Student: A methionine juts from a helix of this target, a YciI-like protein from Thalassovita, and the aromatic rings of an 86-residue minibinder gather around it.

The target sequence is: MSDPKSIFLVDIEYIAETDAVMAQLDAHMEFVGAGFANGDFLVAGRKMPRTGGVILARGTSKAAVEELMANDPFATSGVAQITVTEFWAGTVQDGLAEALNAALI

The starting binder is: GLERYLKYMFLYFINWFPPDEDEDEDEDEDAEEEFEEVLEYLRRSKHPRVRYFYRKFRRRLYKNRRYFRNRRVLDYFKRFVAKLAR

A model of the two together, with the target as the first chain:
Amino acid sequence: MSDPKSIFLVDIEYIAETDAVMAQLDAHMEFVGAGFANGDFLVAGRKMPRTGGVILARGTSKAAVEELMANDPFATSGVAQITVTEFWAGTVQDGLAEALNAALI
Amino acid sequence: GLERYLKYMFLYFINWFPPDEDEDEDEDEDAEEEFEEVLEYLRRSKHPRVRYFYRKFRRRLYKNRRYFRNRRVLDYFKRFVAKLAR
Repeated sequence: MSDPKSIFLVDIEYIAETDAVMAQLDAHMEFVGAGFANGDFLVAGRKMPRTGGVILARGTSKAAVEELMANDPFATSGVAQITVTEFWAGTVQDGLAEALNAALI
Repeated sequence: GLERYLKYMFLYFINWFPPDEDEDEDEDEDAEEEFEEVLEYLRRSKHPRVRYFYRKFRRRLYKNRRYFRNRRVLDYFKRFVAKLAR
């Protein structure tokens, strides 16, 4: 069971050619939009350079977030490798701290 | 809800496509003209989801219009707009 301070770093690494990744993009963006709408995702963005993406997520456990991300079309299609790292958001900027606590409750 | 979903889908989309500094995708003059046609469709549409999207995001579309000169970005946006109208 994860601590209430836990945030999950989701690292998405493209492992297929650009055209194959682009073919999954519509479905992937629907998945990401849904995650924001339901509060699972806090931040999402592409890497610089564009070798993949990063998501900061909330969840009840690392396993639960891994299960969620296994449904990402990038994962189900095999165009990206997705890994999840749990960390404690123990030191947080003041304005952000309130937003993080509200999202958990 | 639907509004949050559309907001975040669009924001994620518009920030996904800008090329890296060393990527050089040809600008497409036809794509720029097609983008203006899509904007006019959005502005005139009576479809509730399309009307909502345009009202909420027209400034962001304008501010980021240079990205739609890229054919891949424009084609994705057209598909996104088509989904709004379903």

How do the two fit together?

Tutor: That methionine is the target's M29. The binder's first helix lies across it and its hydrophobic neighbours, the following loop meets the target's R46 and R50, and the fourth helix faces the target's M22, D26 and E30. All the structures and binding changes here come from a computer model's assessment of predicted interfaces, with nothing measured.

Student: The first trial is Y8H/Y12A/F17M. The binder's Y8 rests on target F36, Y12 hydrogen-bonds to target H28 amid M29, V32 and A44, and F17 lies against target M22 and L25. What happens?

Tutor: Predicted binding is greatly reduced, and no reliable pose emerges. Lost aromatic packing is a plausible cause, but the three substitutions cannot be judged separately.

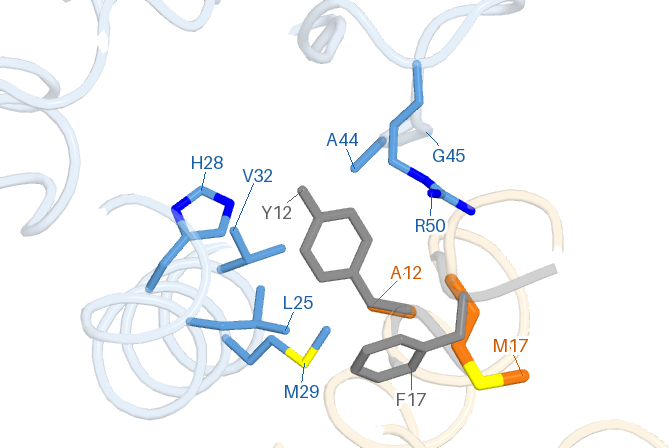
F17M and Y12A are laid onto the earlier pose, with old side chains gray, new ones orange, and target residues including L25, H28 and M29 blue. Throughout, dashed lines are the polar contacts of just the one model drawn; only those that persist from model to model count as bonds in the text.

Student: What about Y12E alone, replacing the ring that meets the target's H28 and V32?

Tutor: It ranks far worse than the start, and its placement is uncertain. Glutamate probably cannot cover this largely nonpolar patch, and burying its charge would be costly.

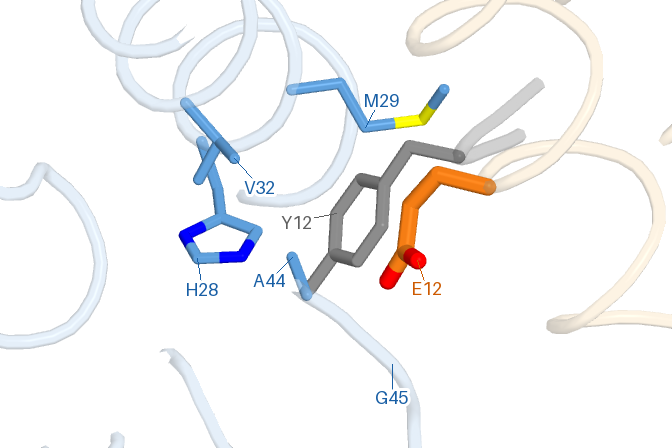
Y12E is shown with target H28, M29, V32, A44 and G45.

Student: The binder's N15 only grazes target R46. How does N15W fare?

Tutor: The predicted effect is negative. A bulky indole may not fit there, though without a trustworthy pose the contacts offer no explanation.

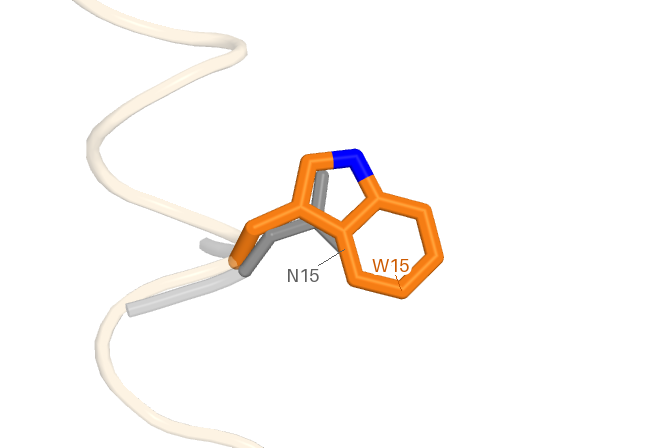
N15W is shown, with no target residue near enough to draw.

Student: D20G/K83A changes two charged residues. D20 pairs with target R46 and touches P49 and the R50 backbone, while K83 pairs with target E30.

Tutor: That is predicted to be damaging, so the starting design stays. The new geometry is unresolved. Neither replacement can form a salt bridge, and glycine may loosen the loop, but either substitution could be responsible.

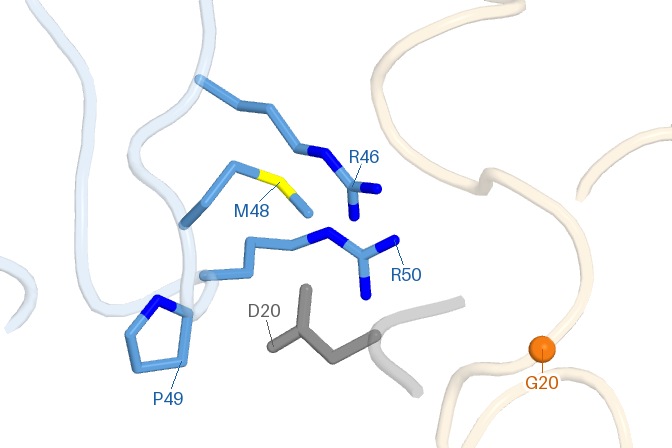
D20G is laid onto the earlier pose beside target R46, M48, P49 and R50.

Student: In the binder's first helix, M9 leans on target E30. What does M9Q do?

Tutor: Predicted binding is greatly improved, making this the best design so far. Q9 keeps the contact with target E30 and also reaches M29. A polar amide probably suits the edge of a carboxylate better than methionine does, although no new hydrogen bond appears to account for so large a gain.

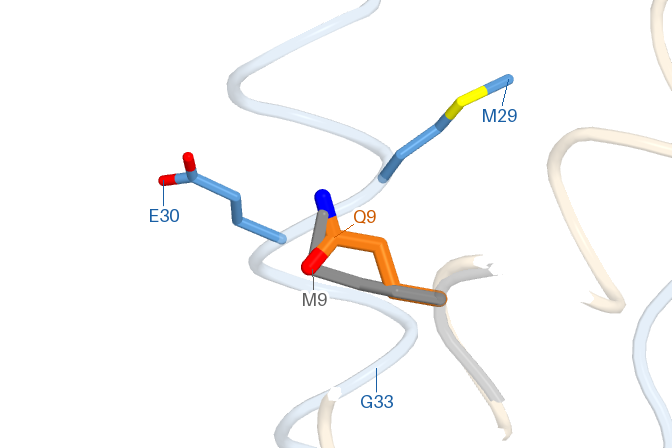
M9Q is shown with target M29, E30 and G33.

Student: Building on that comes E23Q/R79F. The binder's E23 forms a salt bridge with target R50, and its R79 forms one with target D26.

Tutor: The predicted effect is strongly negative, and the binder cannot be placed with confidence. Giving up complementary charges is the likely cost, though the share of each is unknown.

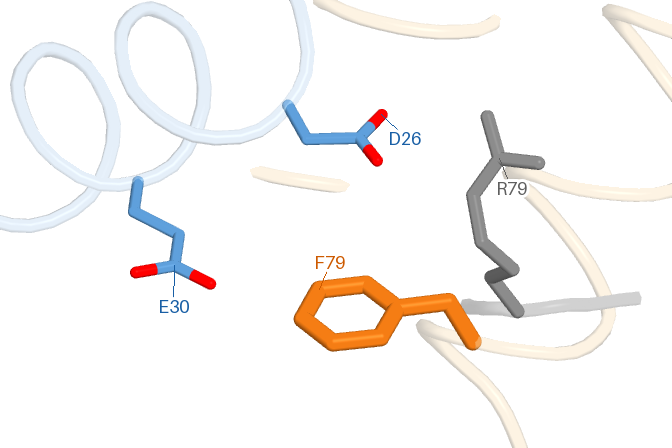
R79F is shown with target D26 and E30.

Student: And W16N? The binder's W16 hydrogen-bonds to target Y14 and nestles among M22, L25, M29 and R50.

Tutor: It ranks worse. N16 touches target G45 and bonds to the R46 backbone, but seems too small to fill the indole's space. The binder's D20 also loses contact with target P49 and the R50 backbone, suggesting that the disturbance spreads into the loop.

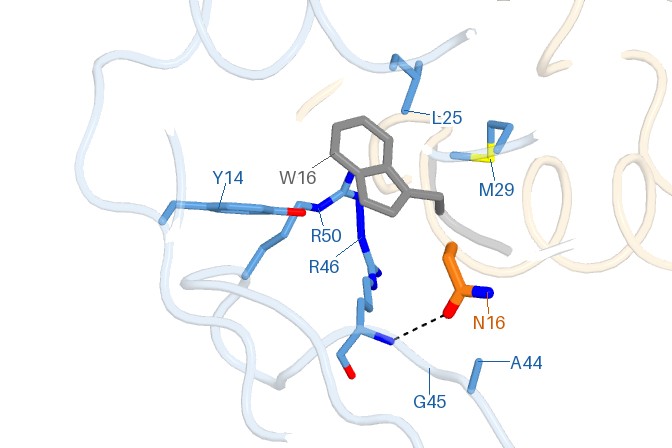
W16N is shown with target residues including Y14, L25, G45 and R46.

Student: Its neighbour F17 sits against target M22 and L25, with a backbone hydrogen bond to R50. What comes of F17I?

Tutor: It is predicted to be advantageous and is carried forward. I17 keeps the backbone bond but gives up the packing. Elsewhere, binder D20 gains contact with target R50, while binder Y5 and W16 lose some packing. A smaller side chain may let the loop settle, but the contacts do not clearly explain the gain.

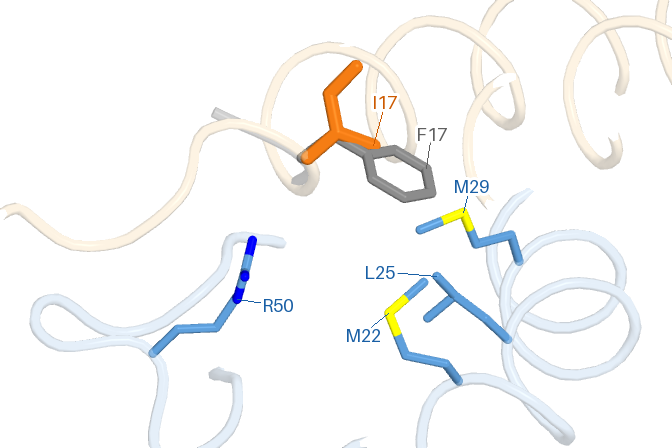
F17I is shown with target M22, L25, M29 and R50.

Student: The binder's Y5 now just brushes target G33, A34 and A37. How does Y5N compare?

Tutor: Predicted binding is essentially unchanged, and the substitution is not kept. N5 skims the same residues, so the ring apparently adds little.

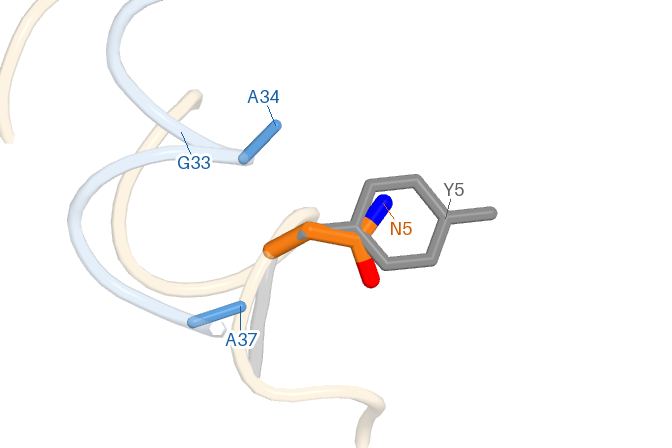
Y5N is shown with target G33, A34 and A37.

Student: Next is F13M/D20S/Y76F. F13 touches target M29, D20 engages target R46, P49 and R50, and Y76 lies on target D26 and M29.

Tutor: This ranks far worse, with no dependable pose. Serine cannot keep the salt bridge to target R46, and the other substitutions may disturb the packing around M29. Any of them could contribute.

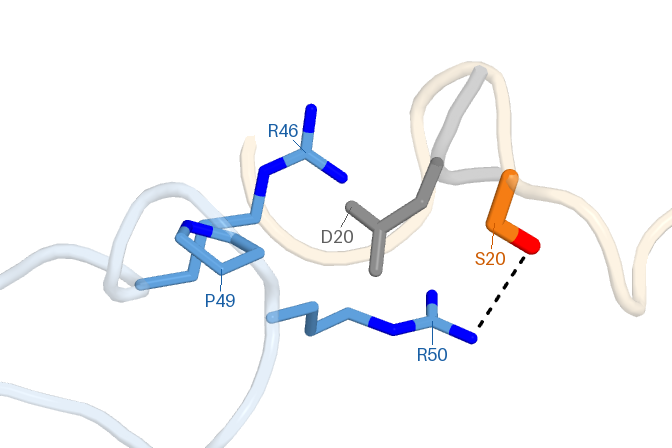
D20S is shown with target R46, P49 and R50.

Student: What about Y5A/L6R? Y5 still only skirts the target, and L6 has no lasting contact with it.

Tutor: The predicted effect is positive, and both are kept. R6 forms a salt bridge with target E30 and A5 stays peripheral, while binder R4 loses its bond to the backbone of target F36. The new charge pair is an appealing explanation, but this trial does not isolate it.

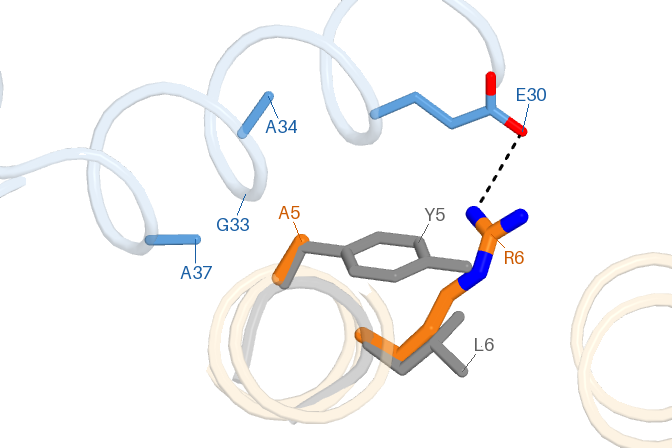
Y5A and L6R are shown with target E30, G33, A34 and A37.

Student: Y12L puts leucine where the binder's tyrosine bonds to target H28 and covers M29, V32, A44 and G45. What is the result?

Tutor: Predicted binding is reduced. L12 reaches only target M29 and V32, and binder F13 slips off M29. Hydrophobicity alone seems insufficient without tyrosine's reach and hydroxyl.

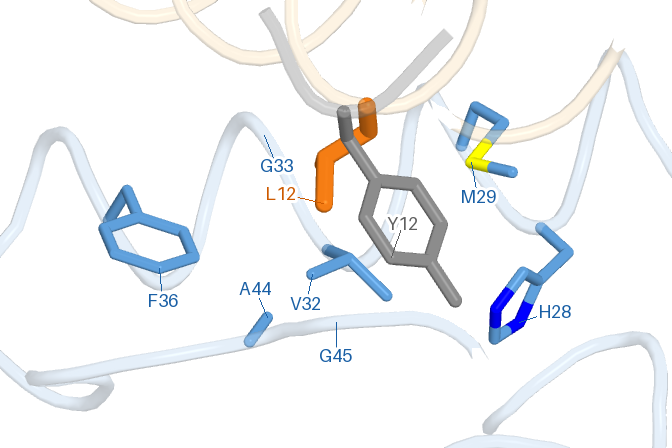
Y12L is shown with target residues including H28, M29, V32 and A44.

Student: W16N now comes up in the updated design, where W16 bonds to target Y14 and contacts M22, L25, M29, R46 and R50.

Tutor: Here it is predicted to be severely damaging. N16 again meets target G45 and the R46 backbone, but this time binder D20 loses its salt bridge to R46 along with its P49 contact. That may explain the larger penalty.

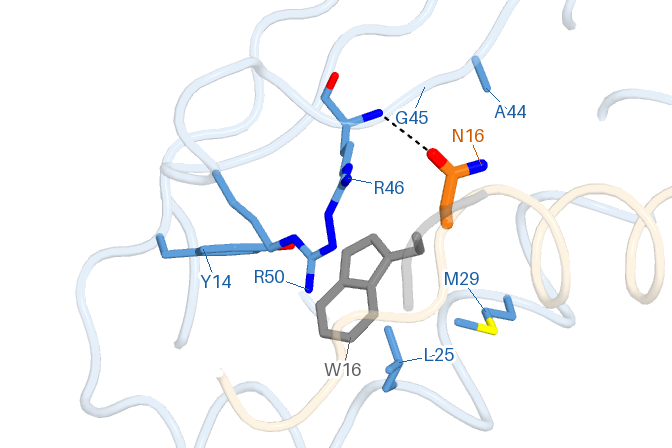
W16N is shown with target residues including Y14, M29, G45 and R46.

Student: Then there is I14L/R72W/A85L. Neither I14 nor A85 steadily touches the target, while R72 pairs with target D19 and rests on M22.

Tutor: The trio ranks better and becomes the best design so far. W72 gives up the salt bridge and spans target M22 and L25, as binder W16 loses its packing against M22 and R46. Both leucines stay out of steady contact. Covering that hydrophobic patch may help, though this trial alone cannot assign credit.

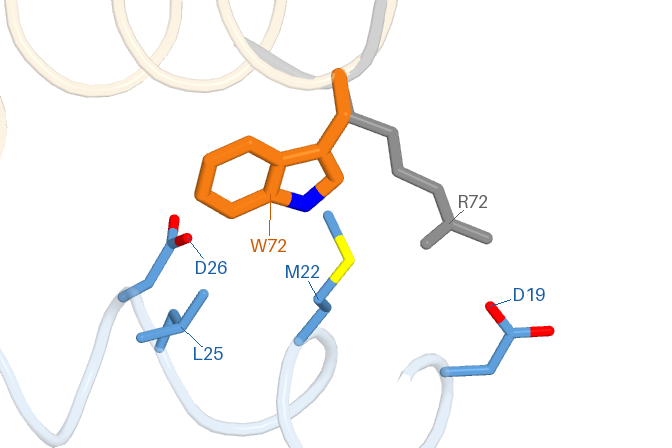
R72W is shown with target D19, M22, L25 and D26.

Student: What does Y12D do, at the tyrosine lying between target H28, V32 and the strand bearing A44?

Tutor: Predicted binding is sharply reduced, and no clear arrangement is found. Aspartate is short and charged, so, like glutamate, it probably makes a poor substitute for a ring on this surface.

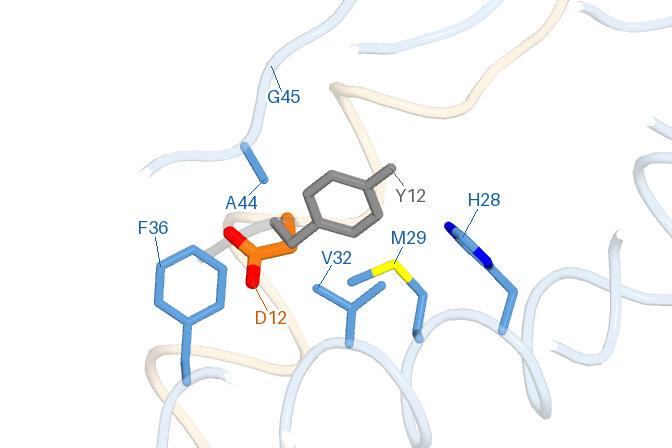
Y12D is shown with target residues including H28, M29, V32 and A44.

Student: W72R restores the arginine and leaves both new leucines. W72 currently covers target M22 and L25.

Tutor: The predicted effect is negative, so tryptophan stays. R72 regains the salt bridge to target D19 and touches M22, but misses L25. This isolates position 72 and suggests that broad nonpolar contact is worth more here than that charge pair.

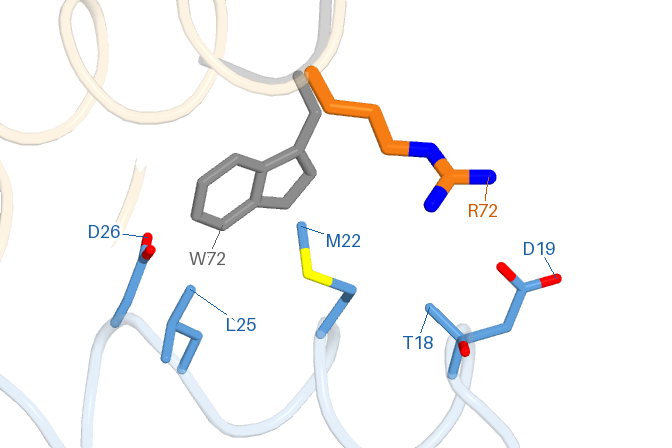
W72R is shown with target T18, D19, M22, L25 and D26.

Student: In the binder's loop, P18 hydrogen-bonds through its backbone to target R46 and R50. How does P18A do?

Tutor: It ranks worse. A18 keeps those bonds, and some contacts appear elsewhere, although binder D20 stops packing against target R50. The contacts alone leave the result unclear, but proline's rigidity may hold the loop in a useful shape.

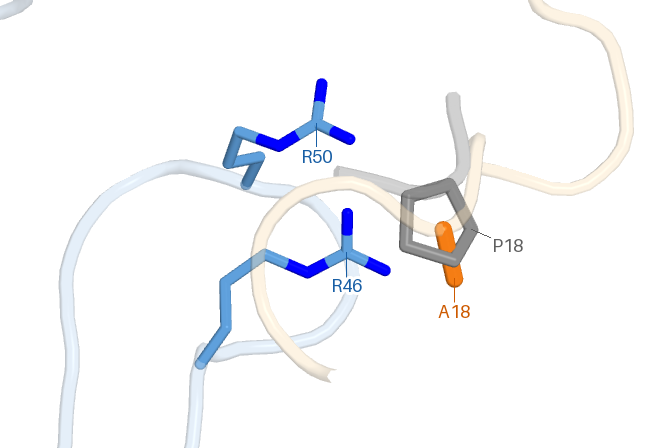
P18A is shown with target R46 and R50.

Student: And R6L/W16Y/W72R? R6 pairs with target E30, W16 bonds to target Y14 amid L25, M29 and R50, and W72 lies over target M22 and L25.

Tutor: Predicted binding is reduced. L6 loses the salt bridge and R72 again trades target L25 for D19, while Y16 keeps the bond to target Y14 and packs widely. Since W72R is unfavourable alone, the decline need not come from the tyrosine.

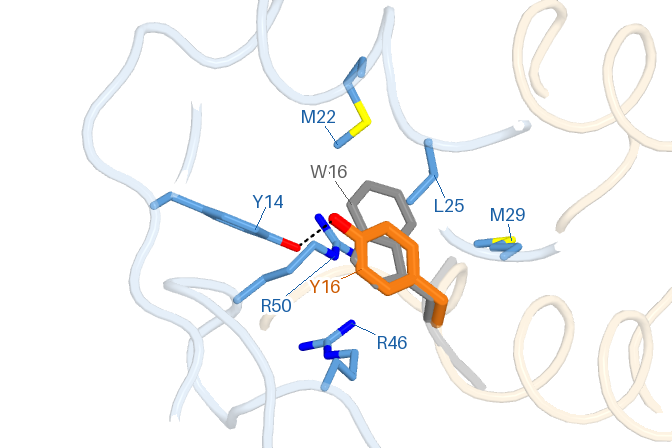
W16Y is shown with target Y14, M22, L25, M29, R46 and R50.

Student: Which design comes out best overall?

Tutor: The one carrying Y5A/L6R/M9Q/I14L/F17I/R72W/A85L. It ranks far better than the start, and its interface is predicted with confidence.

Its sequence is: GLERARKYQFLYFLNWIPPDEDEDEDEDEDAEEEFEEVLEYLRRSKHPRVRYFYRKFRRRLYKNRRYFRNRWVLDYFKRFVAKLLR

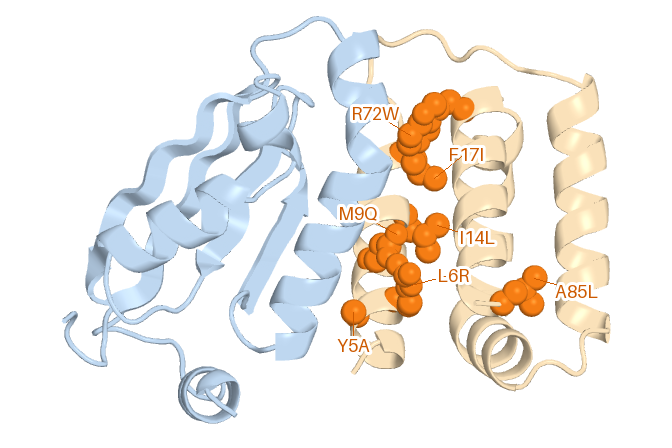
The final complex is shown with the target pale blue, the binder pale orange, and side chains that differ from the start as orange spheres.

Student: So what does this target want from a binder?

Tutor: The predictions favor large aromatics over its hydrophobic centre: tyrosine at binder position 12 reaching target H28, tryptophan at 16 reaching target Y14, and tryptophan at 72 covering target M22 and L25. Binder F13 and Y76 flank target M29, though neither is tested alone. Bigger is not always preferred, since isoleucine outranks phenylalanine at 17, and at 9, beside target E30, polar glutamine far outranks methionine.

Around that centre, the favored design matches charges. Binder D20 and E23 face target R46 and R50, with proline at 18 preferred in their loop, while binder R6, R79 and K83 face target E30 and D26. Support for those pairs comes only from combined substitutions. The predictions argue against stripping those charges, putting tryptophan at 15, shrinking 16 to asparagine and, above all, replacing the tyrosine at 12 with an acid.